Mutating an antibody Fv against a Bacteroides DUF4406 protein

The target is a DUF4406 domain-containing protein from Bacteroides reticulotermitis. Its binding site is a largely helical surface, bordered by strand and loop residues, that mixes charged and hydrophobic side chains.

Target sequence: MKQTYISIPITGHNIDTQRRKAERIKEQIPNSISPFDIVDGTDESYGYYMGKDIEYLLDNCDTIFMCDGWEKSKGCSLEKCAADIYGLKILFENESNILGF

Starting Fv: VH: EVQLQESGPSLVKPSQTLSLTCSVTGDSITNQQWSWIRKFPGNKLEYMGYITKSGFIEYHPSLKSRISITRDTSKNQHYLQLSSVTTEDTATYYCANIFDGYWGEGTLVTVSA VL: DIVLTQSPATLSVTPGDSVSLSCRASQSFVLFLHWYQQKSHESPRLLIKYVSIRVSGIPSRFSGSGSGTDFTLSINSVETEDFGMYFCQQNLRSIWTFGGGTKLEIK

A model of the two together, with the target as the first chain:
């Protein structure tokens, strides 16, 4: 069964706050996953993390959920672009009844 | 080469349902995302909705109560239905894959008593 | 809804001129704006996707730029085949919109 990928801004945000937000969203979206579940916060390059996230998104998901603030995040924008091109269903936090706080 | 062709009636009466077919050749419709767009008199373009590769559908909210987009993968066709039409629905209707830049030729539909 | 405001509405030029067409968005974003050309009796033709990426087969005289709320389509040395309508289009969220268009016409 294909999963929902939670696209959440990380760069320039408090990581613990964003991790908690991702977990609250996962509780409300069955069969969902976030970047925090794909790669541990190890000492790797940005490209490594983005590569693993995009690989997981395209191999395992049919839906992406765009968290508020995604429009100003390079990582989230790249994920949205991949979803556009590869024809995934795209959902938006500000157009949903999902509570991220 | 991918080609798209719209077909359906050119004249529809108010309150009726406008029904259009997009026939696709050169690729399977399950390999791409497909959209319906219309152009009003005066050159205004309106995005109506789309169907994804996996069959998920999104509609423009202003049309959501009266629009239906469907597909038949065995015929390699997708369809637009717009119910309860008025003269304000007079437009040229296009089917398209906007990300790869493939558009049908468009079909003018006039809504008139 | 994100409103896209194109200016000018009409641009009259001589072949060989260089021009810039403006698209201003009611909301800020960086990537999800695209440019189309539509000549009389033809279907729209995608020129530029994601602000600045020229579609394969589009002449190099076309280029796109911008971010935030201000986006530009530039045509360096306009050719007679370039006359027609130009539209910007955004797909940031669920509601996708087009600008009102700029008509590029011969002076």
């Amino acid at each position: 069964m294909k999963q929902t990928y939670i696209s959440i801004p990380i760069t320039g945000h408090n990581i613990d706050t964003q991790r908690r937000k991702a977990e609250r969203i996962k509780e409300q979206i069955p069969n969902s996953i976030s970047p925090f579940d794909i790669v541990d916060g190890t000492d790797e390059s940005y490209g490594y993390y983005m590569g693993k996230d995009i690989e997981y998104l395209l191999d395992n998901c049919d839906t992406i959920f765009m968290c508020d603030g995604w429009e100003k995040s390079k990582g989230c924008s790249l994920e949205k672009c991949a979803a556009d091109i590869y024809g995934l269903k795209i959902l938006f936090e500000n157009e949903s009844n999902i509570l991220g706080f | 080469e991918v080609q798209l062709q719209e077909s359906g009636p050119s004249l529809v009466k108010p309150s009726q349902t406008l029904s259009l077919t997009c026939s696709v050749t050169g690729d399977s419709i399950t390999n791409q995302q497909w959209s319906w767009i219309r152009k009003f008199p005066g050159n205004k373009l309106e995005y109506m909705g789309y169907i994804t590769k996996s069959g998920f559908i999104e509609y423009h909210p202003s049309l959501k109560s009266r629009i239906s987009i469907t597909r038949d993968t065995s015929k390699n066709q997708h369809y637009l239905q717009l119910s309860s039409v008025t003269t304000e629905d007079t437009a040229t209707y296009y089917c398209a894959n906007i990300f790869d830049g493939y558009w049908g030729e468009g079909t003018l539909v006039t809504v008139s008593a | 809804d994100i409103v896209l405001t194109q200016s000018p509405a009409t641009l009259s030029v001589t072949p060989g001129d260089s021009v810039s067409l403006s698209c201003r968005a009611s909301q800020s974003f960086v990537l999800f704006l695209h440019w189309y050309q539509q000549k009389s009796h033809e279907s729209p033709r995608l020129l530029i996707k994601y602000v600045s990426i020229r579609v394969s087969g589009i002449p190099s005289r076309f280029s796109g730029s911008g971010s935030g709320t201000d986006f530009t389509l530039s045509i360096n040395s306009v050719e007679t085949e370039d006359f027609g309508m130009y539209f910007c289009q955004q797909n940031l969220r669920s509601i996708w919109t087009f600008g009102g268009g700029t008509k590029l016409e011969i002076k």

Every structure and outcome here is a computed prediction, and none comes from measurement. Antibody residues are marked VH or VL and numbered sequentially along each chain; unmarked residues belong to the target. Each variant is made from the best design so far, called the parent.

1. VL L31I alters a CDR-L1 leucine that only grazes Ser77. Predicted affinity decreases sharply. The variant has no reliable modelled pose, and so slight an original contact does not explain the loss.

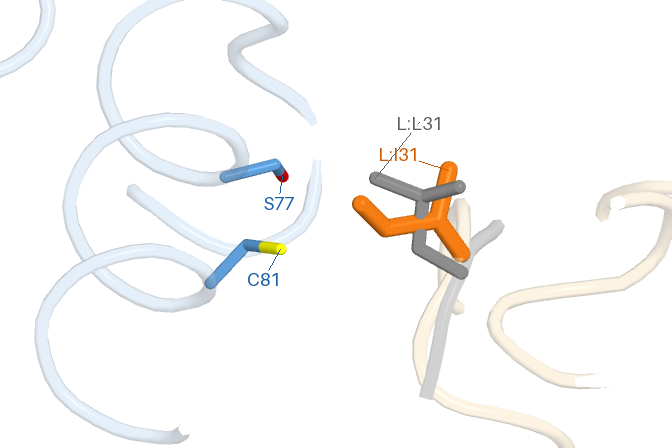
VL L31I near Ser77 and Cys81, with the old side chain gray, the new one orange and target residues blue. Each close-up shows one of several predicted models, with close polar atoms joined by dashes; the description keeps to bonds found in a majority of the models.

2. VH F56Y adds a hydroxyl to a CDR-H2 ring lying against Asp62 and Lys89, while VL Y50I replaces a CDR-L2 tyrosine that touches Cys81 and hydrogen-bonds to Asp84. The pair is predicted to be harmful. No clear binding mode emerges. Isoleucine cannot keep the bond to Asp84, though either mutation could be responsible.

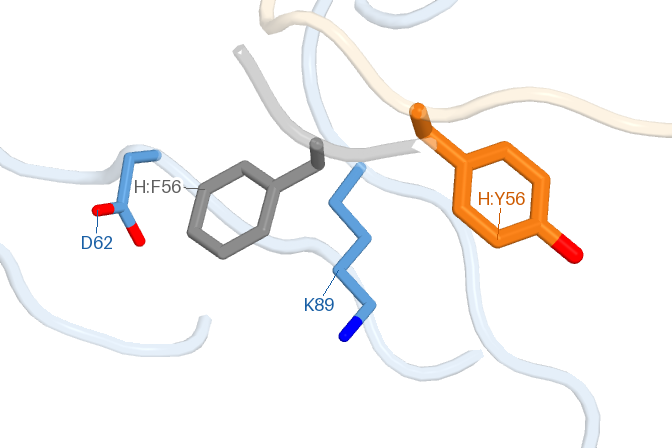
VH F56Y beside Asp62 and Lys89.

3. VH F56Y, VL L31G and VL Y50F change the residues that meet Asp62 and Lys89, Ser77, and Cys81 and Asp84, respectively. Predicted affinity decreases greatly, and the Fv cannot be placed with confidence. Losing the hydroxyl that binds Asp84 may contribute, as may a glycine that loosens CDR-L1.

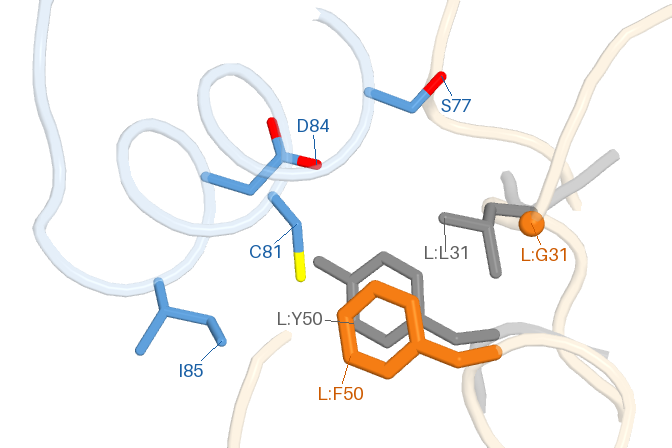
VL Y50F and L31G, overlaid on the parent's pose, with Ser77, Cys81, Asp84 and Ile85.

4. VL F32I replaces a CDR-L1 ring nestled among Trp70, Ser77, Lys80 and Cys81. In CDR-L3, VL R93V replaces an arginine that forms a salt bridge with Glu71 and touches Phe92, and VL S94V a serine hydrogen-bonded to Glu95. Together they are predicted to be very harmful. The pose is uncertain, plausibly because these branched aliphatic residues supply neither the ring's broad face nor the polar bonds.

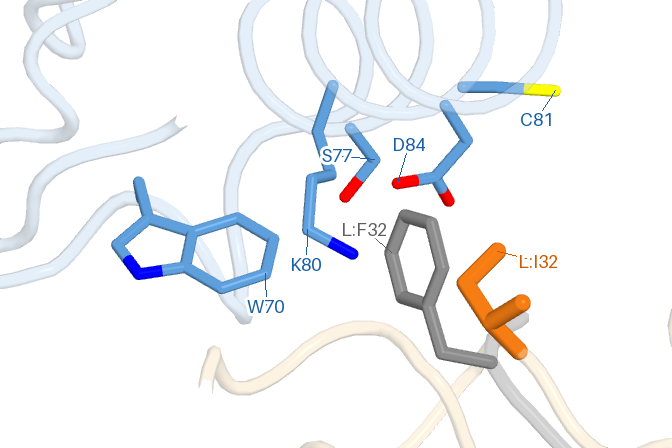
VL F32I, overlaid on the parent's pose, among Trp70, Ser77, Lys80, Cys81 and Asp84.

5. VH F56D puts aspartate in place of the ring against Asp62 and Lys89. Predicted affinity increases, and this variant becomes the parent. The aspartate leaves Asp62 but stays against Lys89, whose positive charge probably suits it. Elsewhere, VL Val30 gains a backbone-to-backbone hydrogen bond with Glu71 and contact with Lys72, so part of the benefit may be indirect.

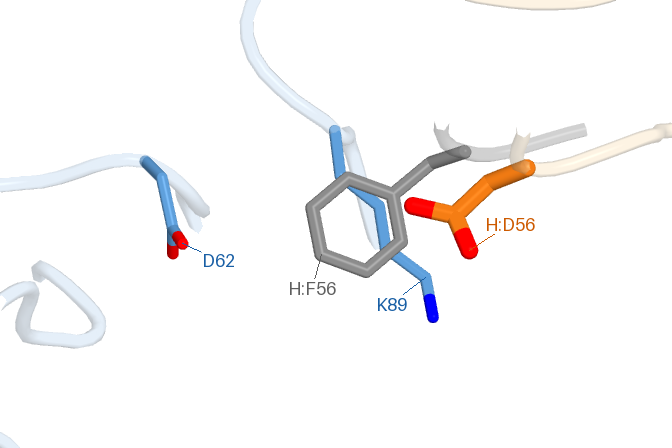
VH F56D beside Asp62 and Lys89.

6. VL R93Y exchanges the arginine that pairs with Glu71 and rests on Phe92 for tyrosine. The mutation is predicted to be harmless but brings no clear gain, so the parent stays. Tyrosine hydrogen-bonds to Glu71, keeps Phe92 and also reaches Trp70 and Asn94. This wider packing may offset the loss of the salt bridge and of a backbone hydrogen bond from VL Leu92 to Lys80.

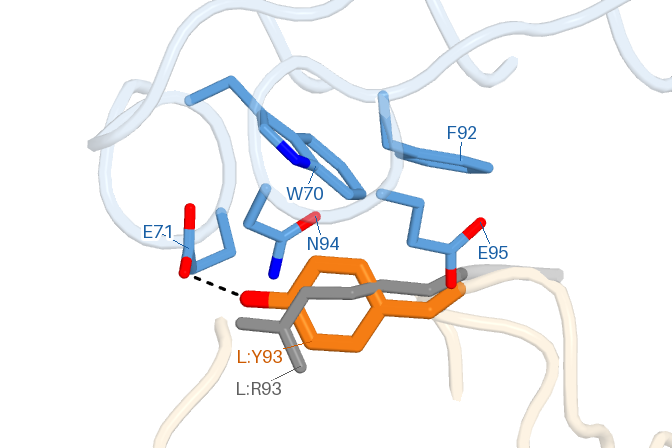
VL R93Y with Trp70, Glu71, Phe92, Asn94 and Glu95.

7. VL Y50N removes the tyrosine at Cys81 and Asp84, VL L92K the leucine against Trp70 and Glu71, and VL R93E the arginine paired with Glu71. A large decrease in predicted affinity follows, with no dependable pose. Repulsion between the new glutamate and Glu71 is one possible cause, and lost packing is another.

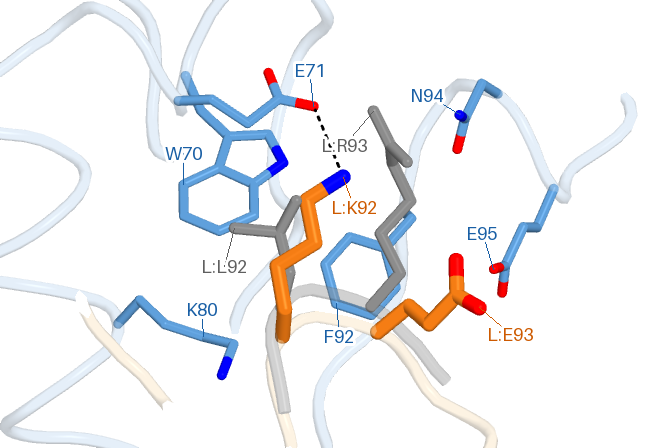
VL L92K and R93E near Trp70, Glu71, Lys80 and Phe92.

8. VL F29Y modifies a CDR-L1 ring that brushes Glu71, and VL R93N shortens the side chain on Glu71 and Phe92. Predicted affinity decreases steeply. The tyrosine meets Lys72, but the asparagine only skims Phe92 and Glu95. VL Val30 loses Glu71 and Lys72, and VL Leu31 loses Ser77. New contacts, VH Thr52 with Lys89 and VL Ser94 with Phe92, apparently cannot compensate for these losses and the missing salt bridge.

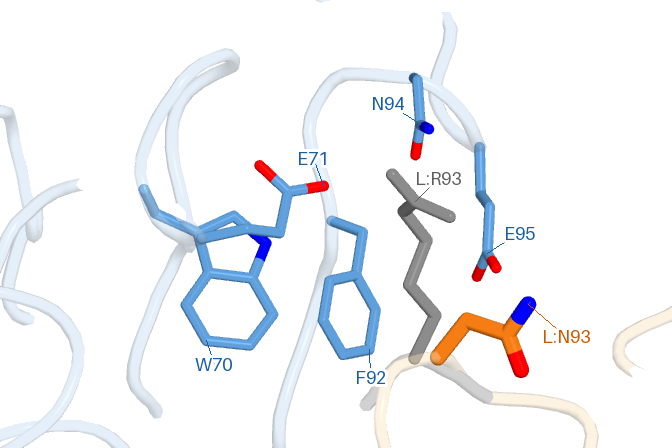
VL R93N with Trp70, Glu71, Phe92, Asn94 and Glu95.

9. VL R93K keeps the positive charge of the arginine at Glu71 and Phe92. It is predicted to be strongly harmful. Lysine retains both the packing and the salt bridge, so local contacts do not explain the result. VL Tyr50 does lose its hydrogen bond to Asp84, which suggests a cost elsewhere in the interface.

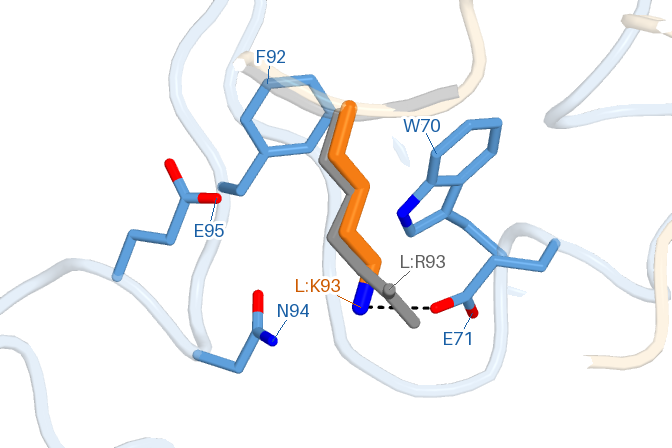
VL R93K with Trp70, Glu71, Phe92, Asn94 and Glu95.

10. VH D56Y replaces the aspartate against Lys89, VL V30A trims the valine at Glu71 and Lys72, and VL S94R enlarges the serine bonded to Glu95. Predicted affinity decreases greatly, leaving no trustworthy pose. The variant gives up an acid beside Lys89, and arginine may be too bulky for the serine's place despite complementing Glu95 in charge.

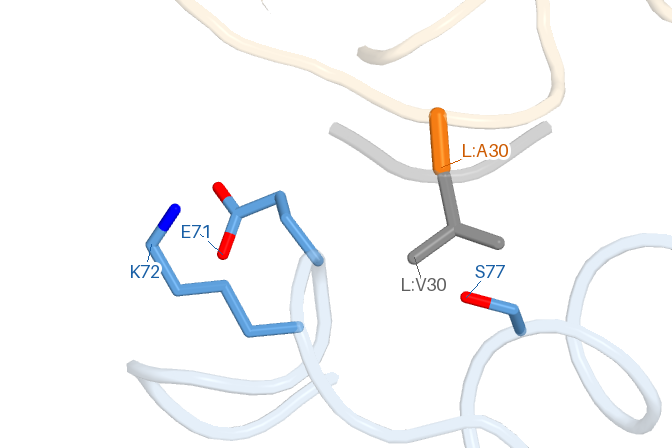
VL V30A near Glu71, Lys72 and Ser77.

11. VH I98N changes a CDR-H3 residue with no lasting target contact, and VL L31I changes the leucine now resting on Ser77. Predicted affinity increases, and both mutations are carried forward. The asparagine also makes no lasting contact, while the isoleucine touches Cys81 as well as Ser77, which may help. Because VL L31I alone is predicted to be very harmful in the starting Fv, its effect probably depends on VH Asn98, VH Asp56 or both.

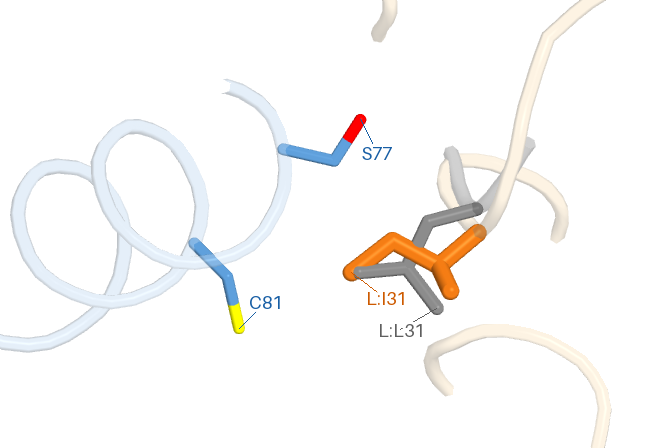
VL L31I beside Ser77 and Cys81.

12. VH D56G removes an aspartate that only grazes Lys89 in this parent, and VL S94T adds a methyl group to the serine bonded to Glu95. The combination is predicted to be harmful. Threonine keeps the bond, whereas glycine has no stable contact. Lost attraction to Lys89 is a plausible cause, although the extra methyl may also matter.

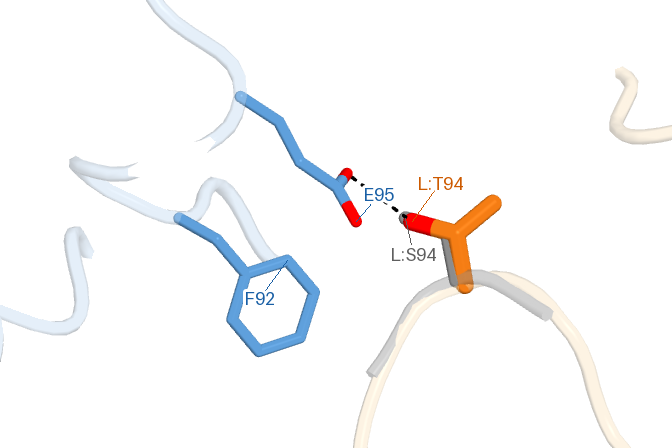
VL S94T beside Phe92 and Glu95.

13. VH D56E lengthens the acid near Lys89, and VH F99P replaces a CDR-H3 ring lying against Asp84. Predicted affinity decreases sharply. Glutamate forms a salt bridge with Lys89, but proline scarcely reaches Asp84. Lost packing or a proline-constrained loop may outweigh the new charge pair.

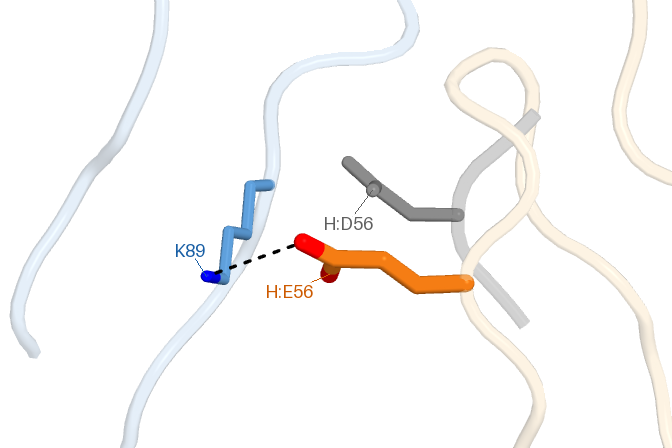
VH D56E beside Lys89.

14. VL S28N alters a CDR-L1 serine at the fringe of Glu71 and Lys72. VL N91E replaces a CDR-L3 asparagine that hydrogen-bonds to Asp84 and, through its backbone, to Lys80. The pair is predicted to be severely harmful, and the pose is unresolved. Placing a carboxylate next to Asp84 seems the likelier cause.

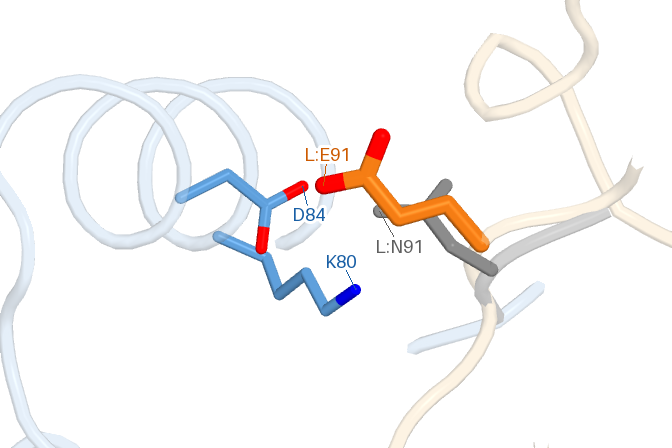
VL N91E, overlaid on the parent's pose, with Lys80 and Asp84.

15. VL F32E puts a charge where a ring meets Trp70, Ser77, Lys80 and Cys81. With it, VL L92N replaces the leucine on Trp70 and Glu71, and VL R93I the arginine on Glu71 and Phe92. Predicted affinity decreases greatly, and no convincing complex is modelled. The variant probably sacrifices both hydrophobic cover for Trp70 and a polar partner for Glu71.

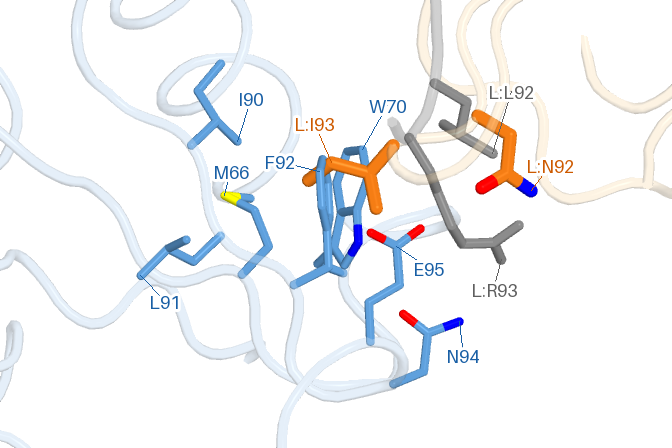
VL R93I and L92N, overlaid on the parent's pose, near Trp70, Phe92, Asn94 and Glu95.

16. VL N91S shortens the asparagine bonded to Lys80 and Asp84, while VL R93G deletes the side chain at Glu71 and Phe92. These mutations are predicted to be very harmful, with no reliable pose. Serine may fall short of Asp84, and glycine has no side chain to offer Glu71.

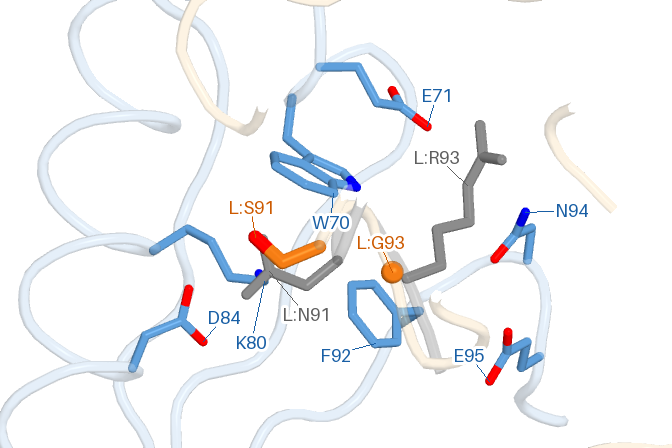
VL R93G and N91S near Glu71, Lys80, Asp84 and Phe92.

17. VH F99I replaces the ring against Asp84, VL L92V shortens the leucine on Trp70 and Glu71, and VL R93Y replaces the arginine on Glu71 and Phe92. Predicted affinity increases, and all three are kept. Isoleucine maintains the Asp84 contact. Valine holds Trp70 but gives up Glu71 and the backbone bond to Lys80, while tyrosine spreads across Trp70, Glu71, Phe92 and Asn94 and hydrogen-bonds to Glu71. VH Asp56 settles against Lys89, and VL Ser94 adds a backbone bond to Glu95. Since VL R93Y alone is neutral in an earlier parent, the gain may depend on the accompanying changes.

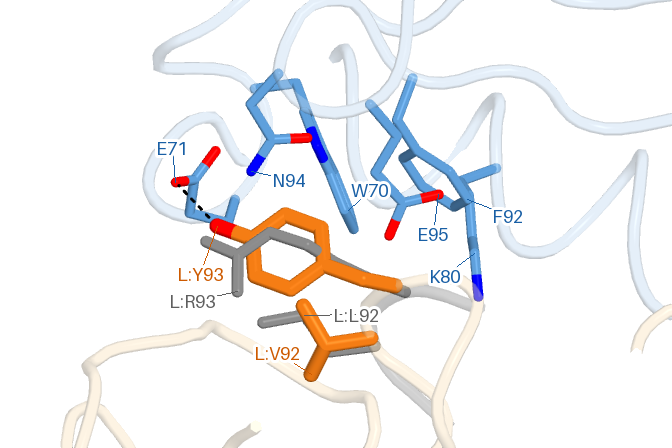
VL R93Y and L92V with Trp70, Glu71, Lys80, Phe92 and Asn94.

Variant 17 is the best design overall, with a large increase in predicted affinity over the start and a confidently modelled interface. It carries VH F56D, I98N and F99I, and VL L31I, L92V and R93Y.

Final Fv: VH: EVQLQESGPSLVKPSQTLSLTCSVTGDSITNQQWSWIRKFPGNKLEYMGYITKSGDIEYHPSLKSRISITRDTSKNQHYLQLSSVTTEDTATYYCANNIDGYWGEGTLVTVSA VL: DIVLTQSPATLSVTPGDSVSLSCRASQSFVIFLHWYQQKSHESPRLLIKYVSIRVSGIPSRFSGSGSGTDFTLSINSVETEDFGMYFCQQNVYSIWTFGGGTKLEIK

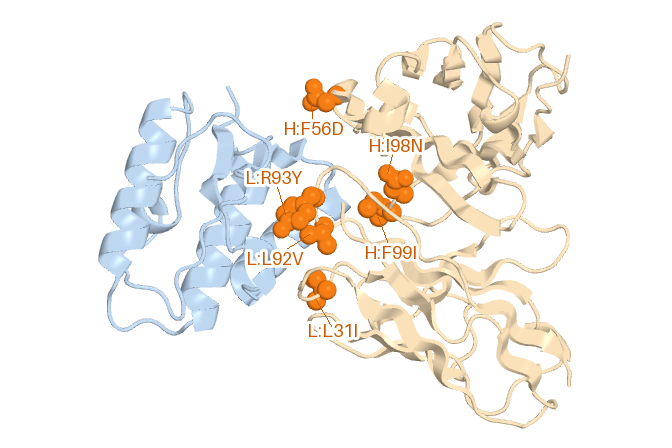
The final complex, with the target pale blue, the Fv pale orange and side chains that differ from the start as orange spheres.

The predictions favor an interface carried mainly by VL. Hydrophobic side chains cover the helical surface: aromatic VL Phe32 lies among Trp70, Ser77, Lys80 and Cys81, flanked by VL Ile31 and VL Val92. Neutral hydrogen-bond donors, VL Tyr50 and VL Asn91, engage Asp84. VL Val30 pairs its backbone with that of Glu71, and small, polar VL Ser94 serves Glu95. At VL position 93, tyrosine or arginine can bond to Glu71 while reaching Phe92, although the lysine variant shows that these contacts alone are not enough.

From VH, the predictions favor aspartate at position 56, which forms a salt bridge with Lys89 in the final model, and a substantial hydrophobic residue at position 99 against Asp84. VH Lys53 adds contact with Gly87. They disfavor variants that put acids beside Glu71 or Asp84, remove those residues' bonding partners, replace VL Phe32, or bring glycine or proline into the contact loops. Most of this evidence comes from combined mutations, so it applies more firmly to the combinations than to any one residue.